Substitutions in a nanobody against a PqqD family protein

The target is a PqqD family protein from Bacillota: MKVKKDFVARKVGDSDIVVATGKAVKHFNGYITLNETGRFLWDLLGRDVAETELVDKMLEEYDVERETAERDVKNFLNVLAENGILEK

The starting binder is this nanobody, numbered sequentially along its chain: QVQLQESGGGLVQAGGSLRLSCAASGRTDSIQTMGWFRKAPGKEREFVAAIFLSAGMTYYADSVKGRFAFSRDNAKNTVYLQMNSLKPEDTAVYYCVATEGLHIHSLQSEKYDYWGQGTQVTVSS

Predicted starting complex, target first:
């Protein structure tokens, strides 16, 4: 799974934001703010990756328990999928 | 089954700030998204911002870019909208909204199941 090419992240001040481009602008005319963990996962989703790889990368980067990483990754992916941002 | 109570509206001069609050009560365990709409005289309802409670992501309309900040109380079913650099065009009744869904790709208000009574924000020039 990966993020669609129609969505790009950029840093604005101290914030990381996601905006739609191309065809996606018709249905997505605002922006999402990402926290530090969200930007980390977003960047990994720039290429096709498995959910288990995202969890493993979280465990390498952050001092968190596996159950917490699994929950956080699943919730992040669910929001992206439900809003048409995620490409399977 | 869900009640939403807004507070924090009022009169403020252009360039000023206000903080809106919305407390959710009742059967709130299924709520996935909370947000704000506004209605100005002579205009249709406008989406302002929403937060995805489980993912910690916040979505903002372009019209409030860089001026509004959405947050939540970790221990409560309460969300906040910090409104900075207010302009006369921000004058509206602001409604807290909630839904069990995660969709925001539609700007139509029908996607939100629960609505508060509204709080008036007036920005004078």
């Amino acid at each position: 799974m990966k993020v669609k090419k129609d969505f790009v992240a950029r840093k604005v001040g101290d914030s990381d934001i996601v905006v739609a481009t191309g065809k996606a602008v018709k249905h997505f005319n605002g922006y999402i703010t990402l926290n530090e963990t969200g930007r980390f996962l977003w960047d990994l989703l720039g290429r096709d990756v498995a959910e288990t790889e995202l969890v493993d990368k979280m465990l390498e980067e952050y001092d968190v328990e596996r159950e917490t990483a699994e929950r956080d990754v699943k919730n992040f992916l669910n929001v992206l999928a439900e809003n048409g941002i995620l490409e399977k | 089954q869900v009640q939403l109570q807004e507070s924090g509206g009022g009169l403020v001069q252009a360039g000023g700030s206000l903080r809106l609050s919305c407390a959710a009560s009742g059967r709130t365990d299924s709520i996935q998204t909370m947000g704000w709409f506004r209605k100005a005289p002579g205009k249709e309802r406008e989406f302002v911002a929403a937060i995805f409670l489980s993912a910690g992501m916040t979505y903002y309309a372009d019209s409030v870019k860089g001026r509004f900040a959405f947050s939540r109380d970790n221990a409560k079913n309460t969300v906040y909208l910090q409104m900075n650099s207010l302009k006369p065009e921000d004058t509206a009744v602001y409604y807290c909204v909630a839904t069990e869904g995660l969709h925001i790709h539609s700007l139509q208000s029908e996607k939100y199941d629960y609505w508060g009574q509204g709080t008036q924000v007036t920005v004078s020039s």

All structures and effects on binding here are a model's predictions, presumably reasonable but not measured.

What do the binder substitutions S54T, T58G and Y59I in CDR2 do to the starting design? Predicted affinity is lower. Ile59 keeps the tyrosine's contacts with target Phe28 and Ile32, but loses those with Gly30 and Tyr31, including a hydrogen bond to the Gly30 backbone. Binder Ala55 also loses contact with target Val79. These losses seem to outweigh new hydrogen bonds from Thr54 to target Asn75 and from Gly58 to target Thr33. The starting design remains the baseline, the design to beat.

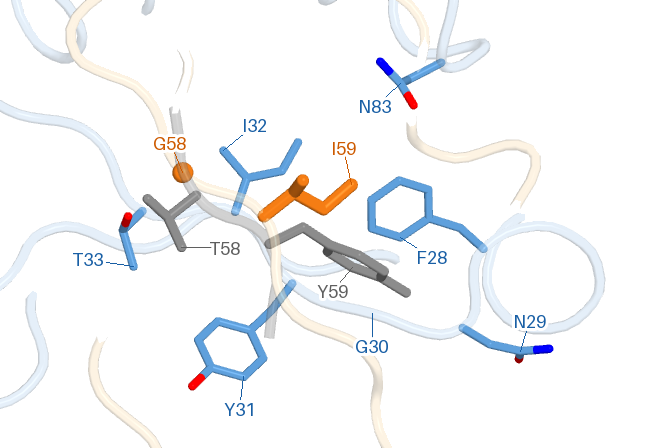
Y59I and T58G near target Phe28, Gly30, Tyr31 and Thr33, with old side chains gray, new ones orange and target residues blue. In every panel, a dashed line is a polar contact in that particular model; the text follows the consensus of the predictions, so the two can differ.

How does a mutant with M57I, T58A and, in CDR3, H103A fare? The combination is predicted to be helpful and becomes the baseline. Met57 lies against target Ile32, Leu34, Phe76, Val79 and Leu80, whereas Ile57 reaches only Phe76 and Val79. Ala58 retains the backbone hydrogen bond to target Thr33, and Ala103 gives up the histidine's hydrogen bond to target Glu82. The reduced contacts do not explain the gain, though a less flexible isoleucine may suit this hydrophobic patch.

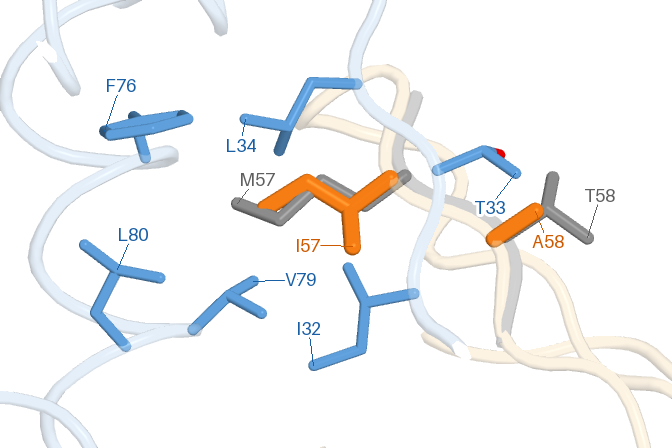
M57I and T58A near target Thr33, Leu34, Phe76 and Val79.

What happens with S54A, L102P and H105A? Predicted affinity is far lower. In the baseline, Ser54 rests against target Asn75, Leu102 against target Asn78 and Glu82, and His105 against target Asn83. The mutant cannot be placed reliably on the target, so its contacts cannot show which substitution is responsible.

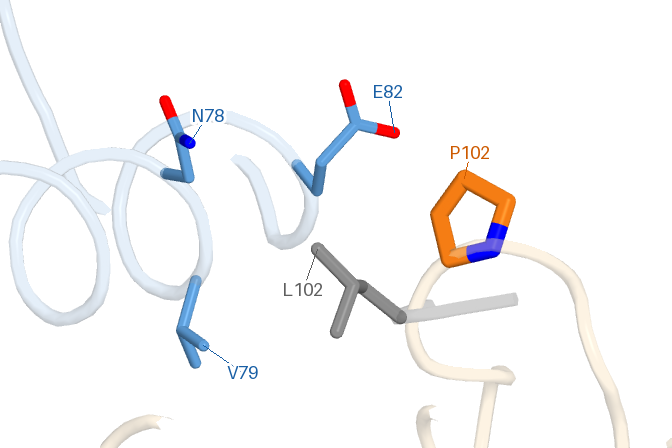
L102P overlaid on the baseline pose, beside target Asn78, Val79 and Glu82.

What is the effect of S54P, A55D and G56F, three neighbors in CDR2? They are predicted to be very harmful, leaving no dependable binding arrangement. Baseline Ser54 contacts target Asn75, while Ala55 and Gly56 only graze the surface around target Asn35. A charge near target Phe76 and Val79, a bulky ring replacing glycine, or proline's backbone restriction could each disturb this loop.

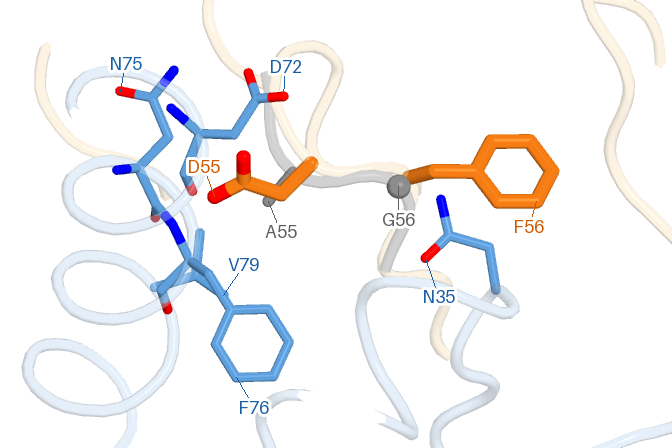
A55D and G56F overlaid on the baseline pose, near target Asn35, Asn75, Phe76 and Val79.

What if I57M restores the original methionine, together with A103I? Predicted affinity is lower. Met57 adds target Ile32 to the existing contacts with Phe76 and Val79, and Ile103 sits against target Glu82, which alanine only brushes. The contacts do not account for the decline, and show that touching more of the target need not improve a design.

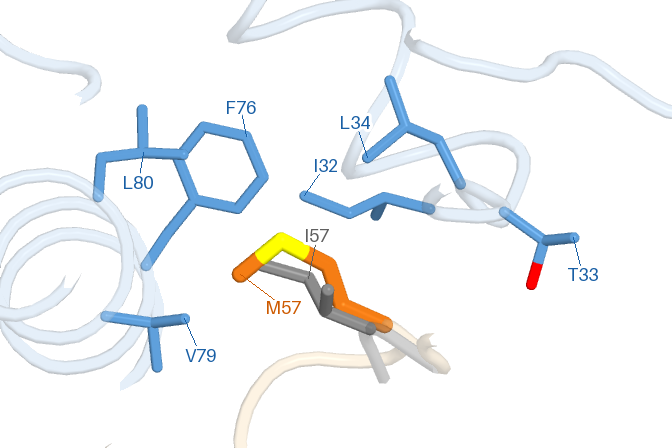
I57M beside target Ile32, Phe76 and Val79.

How do Y59N and A103Y affect the binder? The pair is predicted to be strongly harmful, and the mutant's position on the target becomes uncertain. Baseline Tyr59 lies against target Phe28, Gly30 and Tyr31 and hydrogen-bonds to the backbone of Asn29 and Gly30. Asparagine is probably too short to do both jobs, although a large ring at binder position 103, near target Glu82 and Asn83, may contribute too.

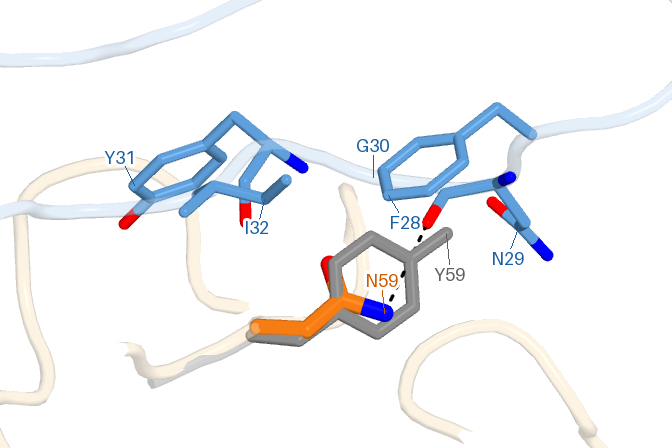
Y59N beside the target stretch from Phe28 to Ile32.

Where do S54V, A58G and A103F leave the design? Its predicted affinity is lower, for reasons the contacts leave unclear. Val54 still meets target Asn75, Gly58 keeps the backbone pairing with target Thr33 and adds a hydrogen bond, and Phe103 skims target Glu82 and Asn83 just as alanine does. One possibility is that glycine makes the paired strand too flexible.

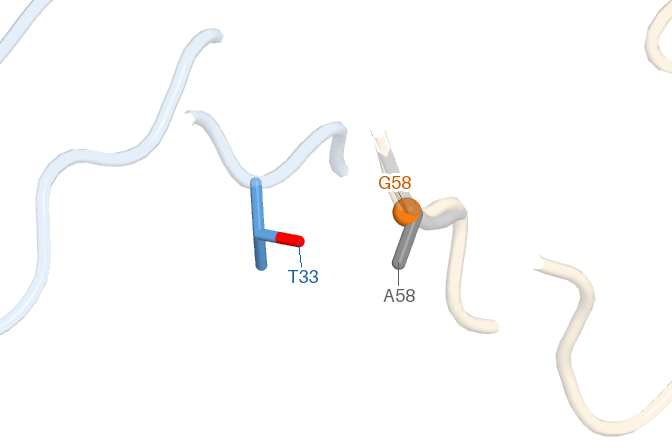
A58G opposite target Thr33.

What follows from F52L and A103P? Predicted affinity is much lower, and no well-defined complex emerges. In the baseline, Phe52 of CDR2 leans on target Val79, while Ala103 has little contact. Leucine may fit less well than a flat ring, or proline at this position may distort CDR3.

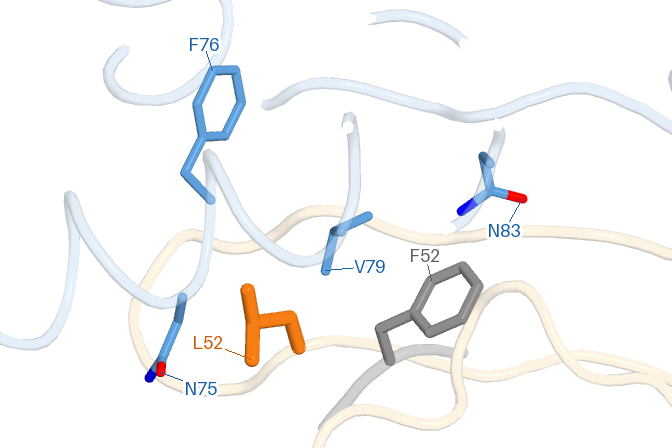
F52L near target Asn75, Phe76, Val79 and Asn83.

How does a mutant carrying F52S, S54A and A58L compare? These substitutions are predicted to be harmful. All three positions keep their target partners: Ser52 touches Val79, Ala54 touches Asn75, and Leu58 pairs with the Thr33 backbone. No lost contact explains the result, but serine presumably covers the hydrophobic valine less well than phenylalanine does.

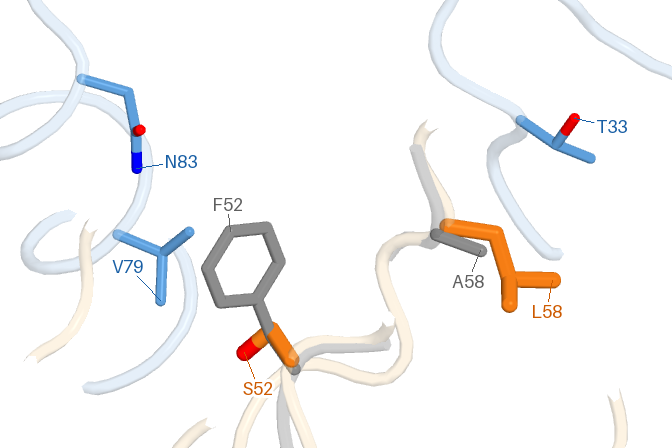
A58L and F52S with target Thr33, Val79 and Asn83.

What do F52H, L102P and A103V do together? Predicted affinity is higher, and this mutant becomes the baseline. His52 keeps a ring against target Val79. Pro102 preserves leucine's contacts with target Asn78, Glu82 and Asn83 and adds Val79, while Val103 makes only glancing contact. Elsewhere, hydrogen bonds appear from Ser54 to target Asn75 and from the Ala55 backbone to target Asn35. Proline may steady CDR3, though its contribution is not isolated. Its presence in an earlier, much poorer mutant suggests that the accompanying substitutions matter.

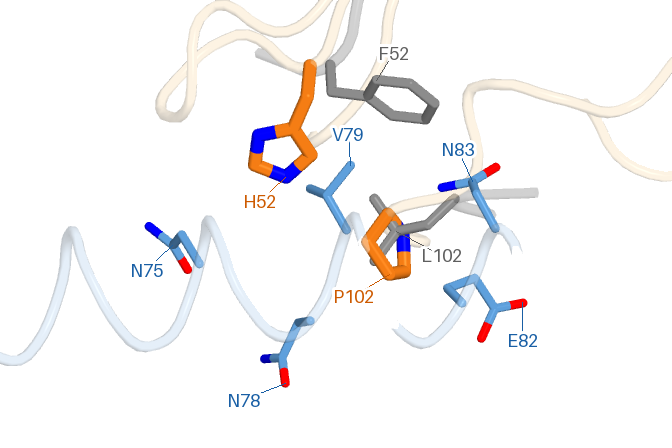
L102P and F52H near target Asn78, Val79, Glu82 and Asn83.

What happens when H52Y and I104Y introduce two tyrosines? They are predicted to be very harmful, and the binder has no trustworthy placement. Baseline His52 and Ile104 both touch target Val79, and the Ile104 backbone hydrogen-bonds to target Asn83. Two larger side chains may crowd this part of the target helix.

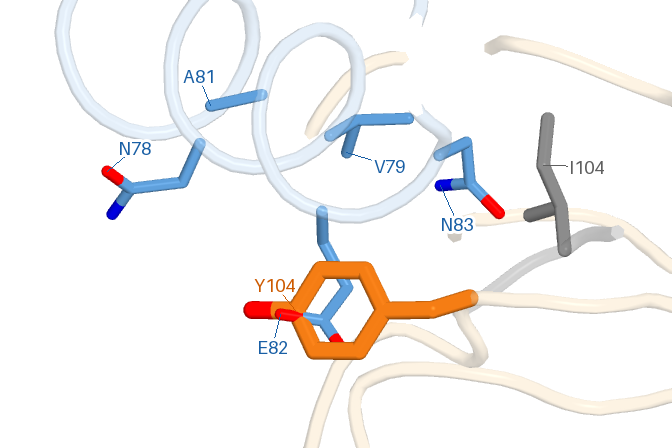
I104Y overlaid on the baseline pose, near target Val79, Glu82 and Asn83.

How does the design respond to A55I, I57K and H105N? Predicted affinity is far lower, with no reliable complex to inspect. Baseline Ile57 nestles among target Leu34, Phe76 and Val79, where burying a charged lysine is likely to be costly. The other substitutions could also disturb the hydrogen bonds from the Ala55 backbone to target Asn35 and from His105 to the backbone of target His27.

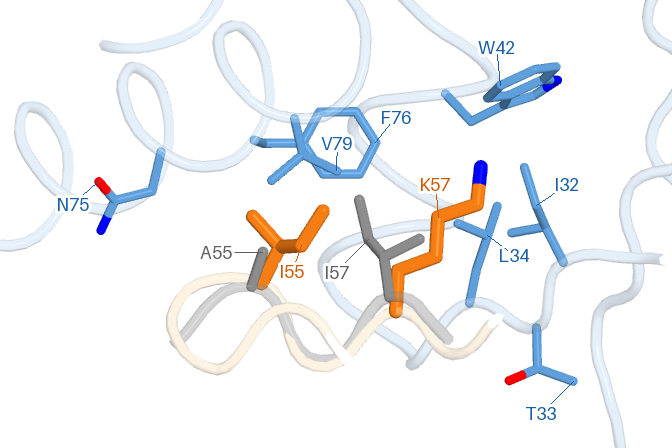
I57K and A55I overlaid on the baseline pose, near target Leu34, Phe76 and Val79.

What about A55F, G56T and I57L? This set is predicted to be severely harmful. Phe55 keeps the backbone bond to target Asn35, Thr56 gains a backbone bond and contacts with target Asn35 and Phe76, and Leu57 trades target Phe76 for Ile32. However, Ser54 and His105 lose their hydrogen bonds to target Asn75 and His27 respectively, and Pro102 parts from target Val79. Extra bulk in CDR2 may gain local contacts by shifting the rest of the binder.

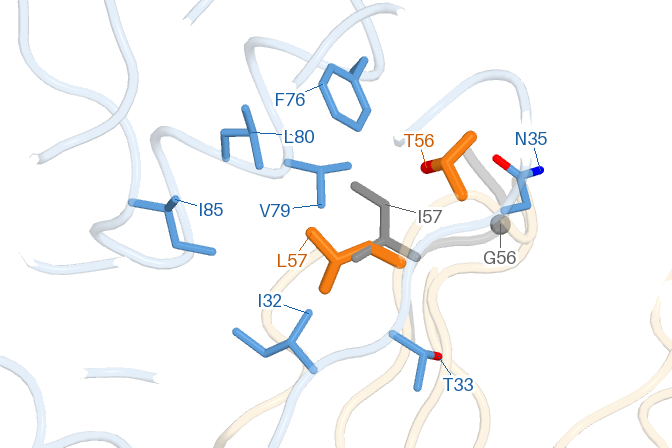
I57L and G56T among target Ile32, Asn35, Phe76 and Val79.

What results from G56R, A58N and P102K? Predicted affinity is much lower, and the binding geometry is unresolved. Lysine removes the proline ring that sits against target Asn78, Val79 and Glu82, and any attraction to that glutamate is apparently insufficient. Arginine may also be hard to fit where Gly56 skirts target Thr33 and Asn35, close to the backbone pairing made by binder Ala58.

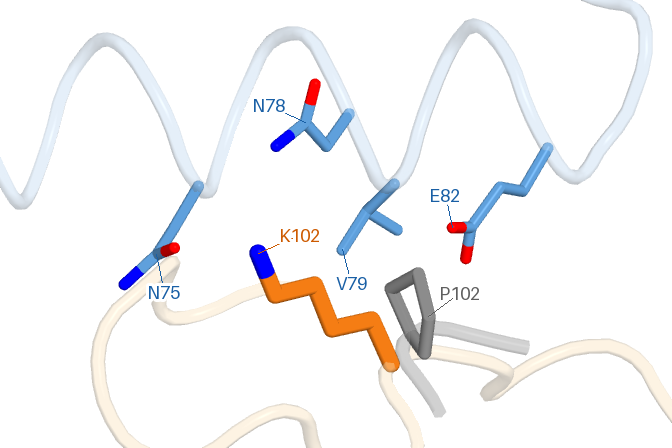
P102K beside target Asn78, Val79 and Glu82.

How do S54I, A55L and I104T turn out? They are predicted to be highly harmful, and the mutant finds no clear seat on the target. Isoleucine cannot make Ser54's side-chain hydrogen bond to target Asn75, and leucine adds bulk where the Ala55 backbone bonds to target Asn35. Threonine offers target Val79 less hydrophobic surface than Ile104 does. Any of these could contribute.

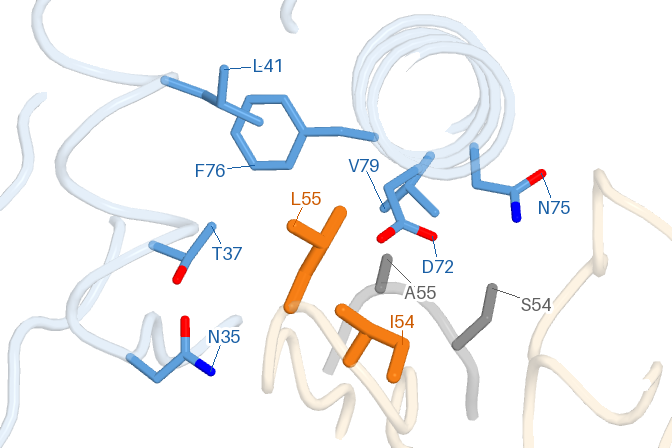
A55L and S54I near target Asn35, Asn75 and Phe76.

What do H105A and E110D in CDR3 change? They are predicted to be harmless but bring no clear gain, so the baseline stays. Ala105 loses the hydrogen bond to the backbone of target His27, yet still touches target Phe28 and Asn83 and keeps its backbone bond to Asn83. Binder position 110 has no consistent target contact with either side chain. The bond to target His27 therefore seems dispensable.

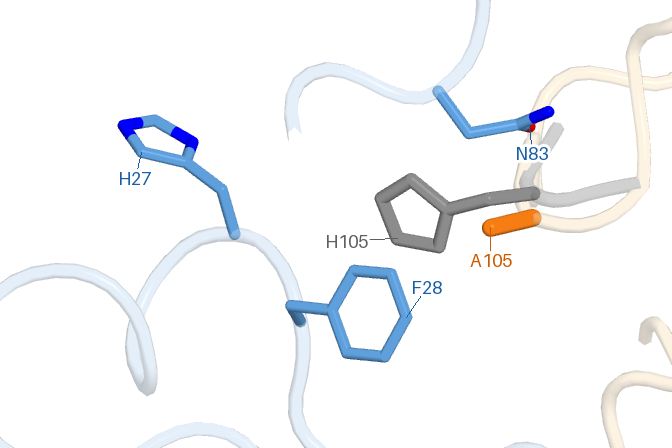
H105A with target His27, Phe28 and Asn83.

What comes of pairing S54A with G101S? Predicted affinity is higher, and both substitutions join the baseline. Ala54 gives up the hydrogen bond to target Asn75 and now only brushes it, while binder position 101 in CDR3 has no lasting target contact before or after. The contacts do not explain the improvement. Serine might restrain the loop more than glycine, but neither substitution is tested alone.

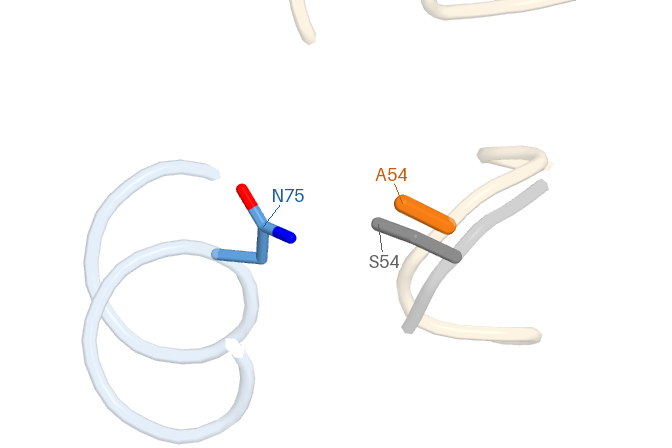
S54A beside target Asn75.

This mutant is the best design overall, with a confidently modelled interface and a predicted affinity far higher than at the start. It carries F52H, S54A, M57I, T58A, G101S, L102P and H103V.

Its sequence is: QVQLQESGGGLVQAGGSLRLSCAASGRTDSIQTMGWFRKAPGKEREFVAAIHLAAGIAYYADSVKGRFAFSRDNAKNTVYLQMNSLKPEDTAVYYCVATESPVIHSLQSEKYDYWGQGTQVTVSS

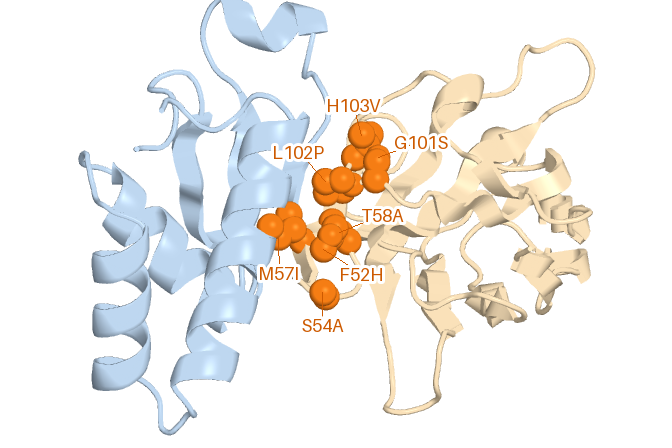
The whole final complex, with the target pale blue, the binder pale orange and side chains that differ from the start as orange spheres.

The predictions favor a binder that pairs with the target's strand and covers the nearby helix. Along the strand, binder Ala58 and Tyr60 make backbone hydrogen bonds with target Thr33 and Tyr31 respectively, and the unchanged framework residues Lys65 and Gly66 also engage target Tyr31. Tyrosine is favored at binder position 59, where it spans target Phe28, Gly30, Tyr31 and Ile32 and bonds to the Gly30 backbone.

On the helix, target Val79 is the hub. The favored binder residues around it are a modest ring at 52, a hydrophobic isoleucine at both 57 and 104, and proline at 102. The backbones of binder residues 102, 104 and 105 bond to target Asn83, so CDR3 shape appears to matter more than side-chain hydrogen bonds from 103 or 105. Small residues are favored at binder positions 54 to 56, and alanine or valine at 103.

The predictions argue against bulk at binder positions 55 and 56, charge at 57, glycine at 58, loss of the tyrosine at 59, and tyrosine or threonine at 104. Because every mutant combines several substitutions, these preferences are inferences from the overall pattern.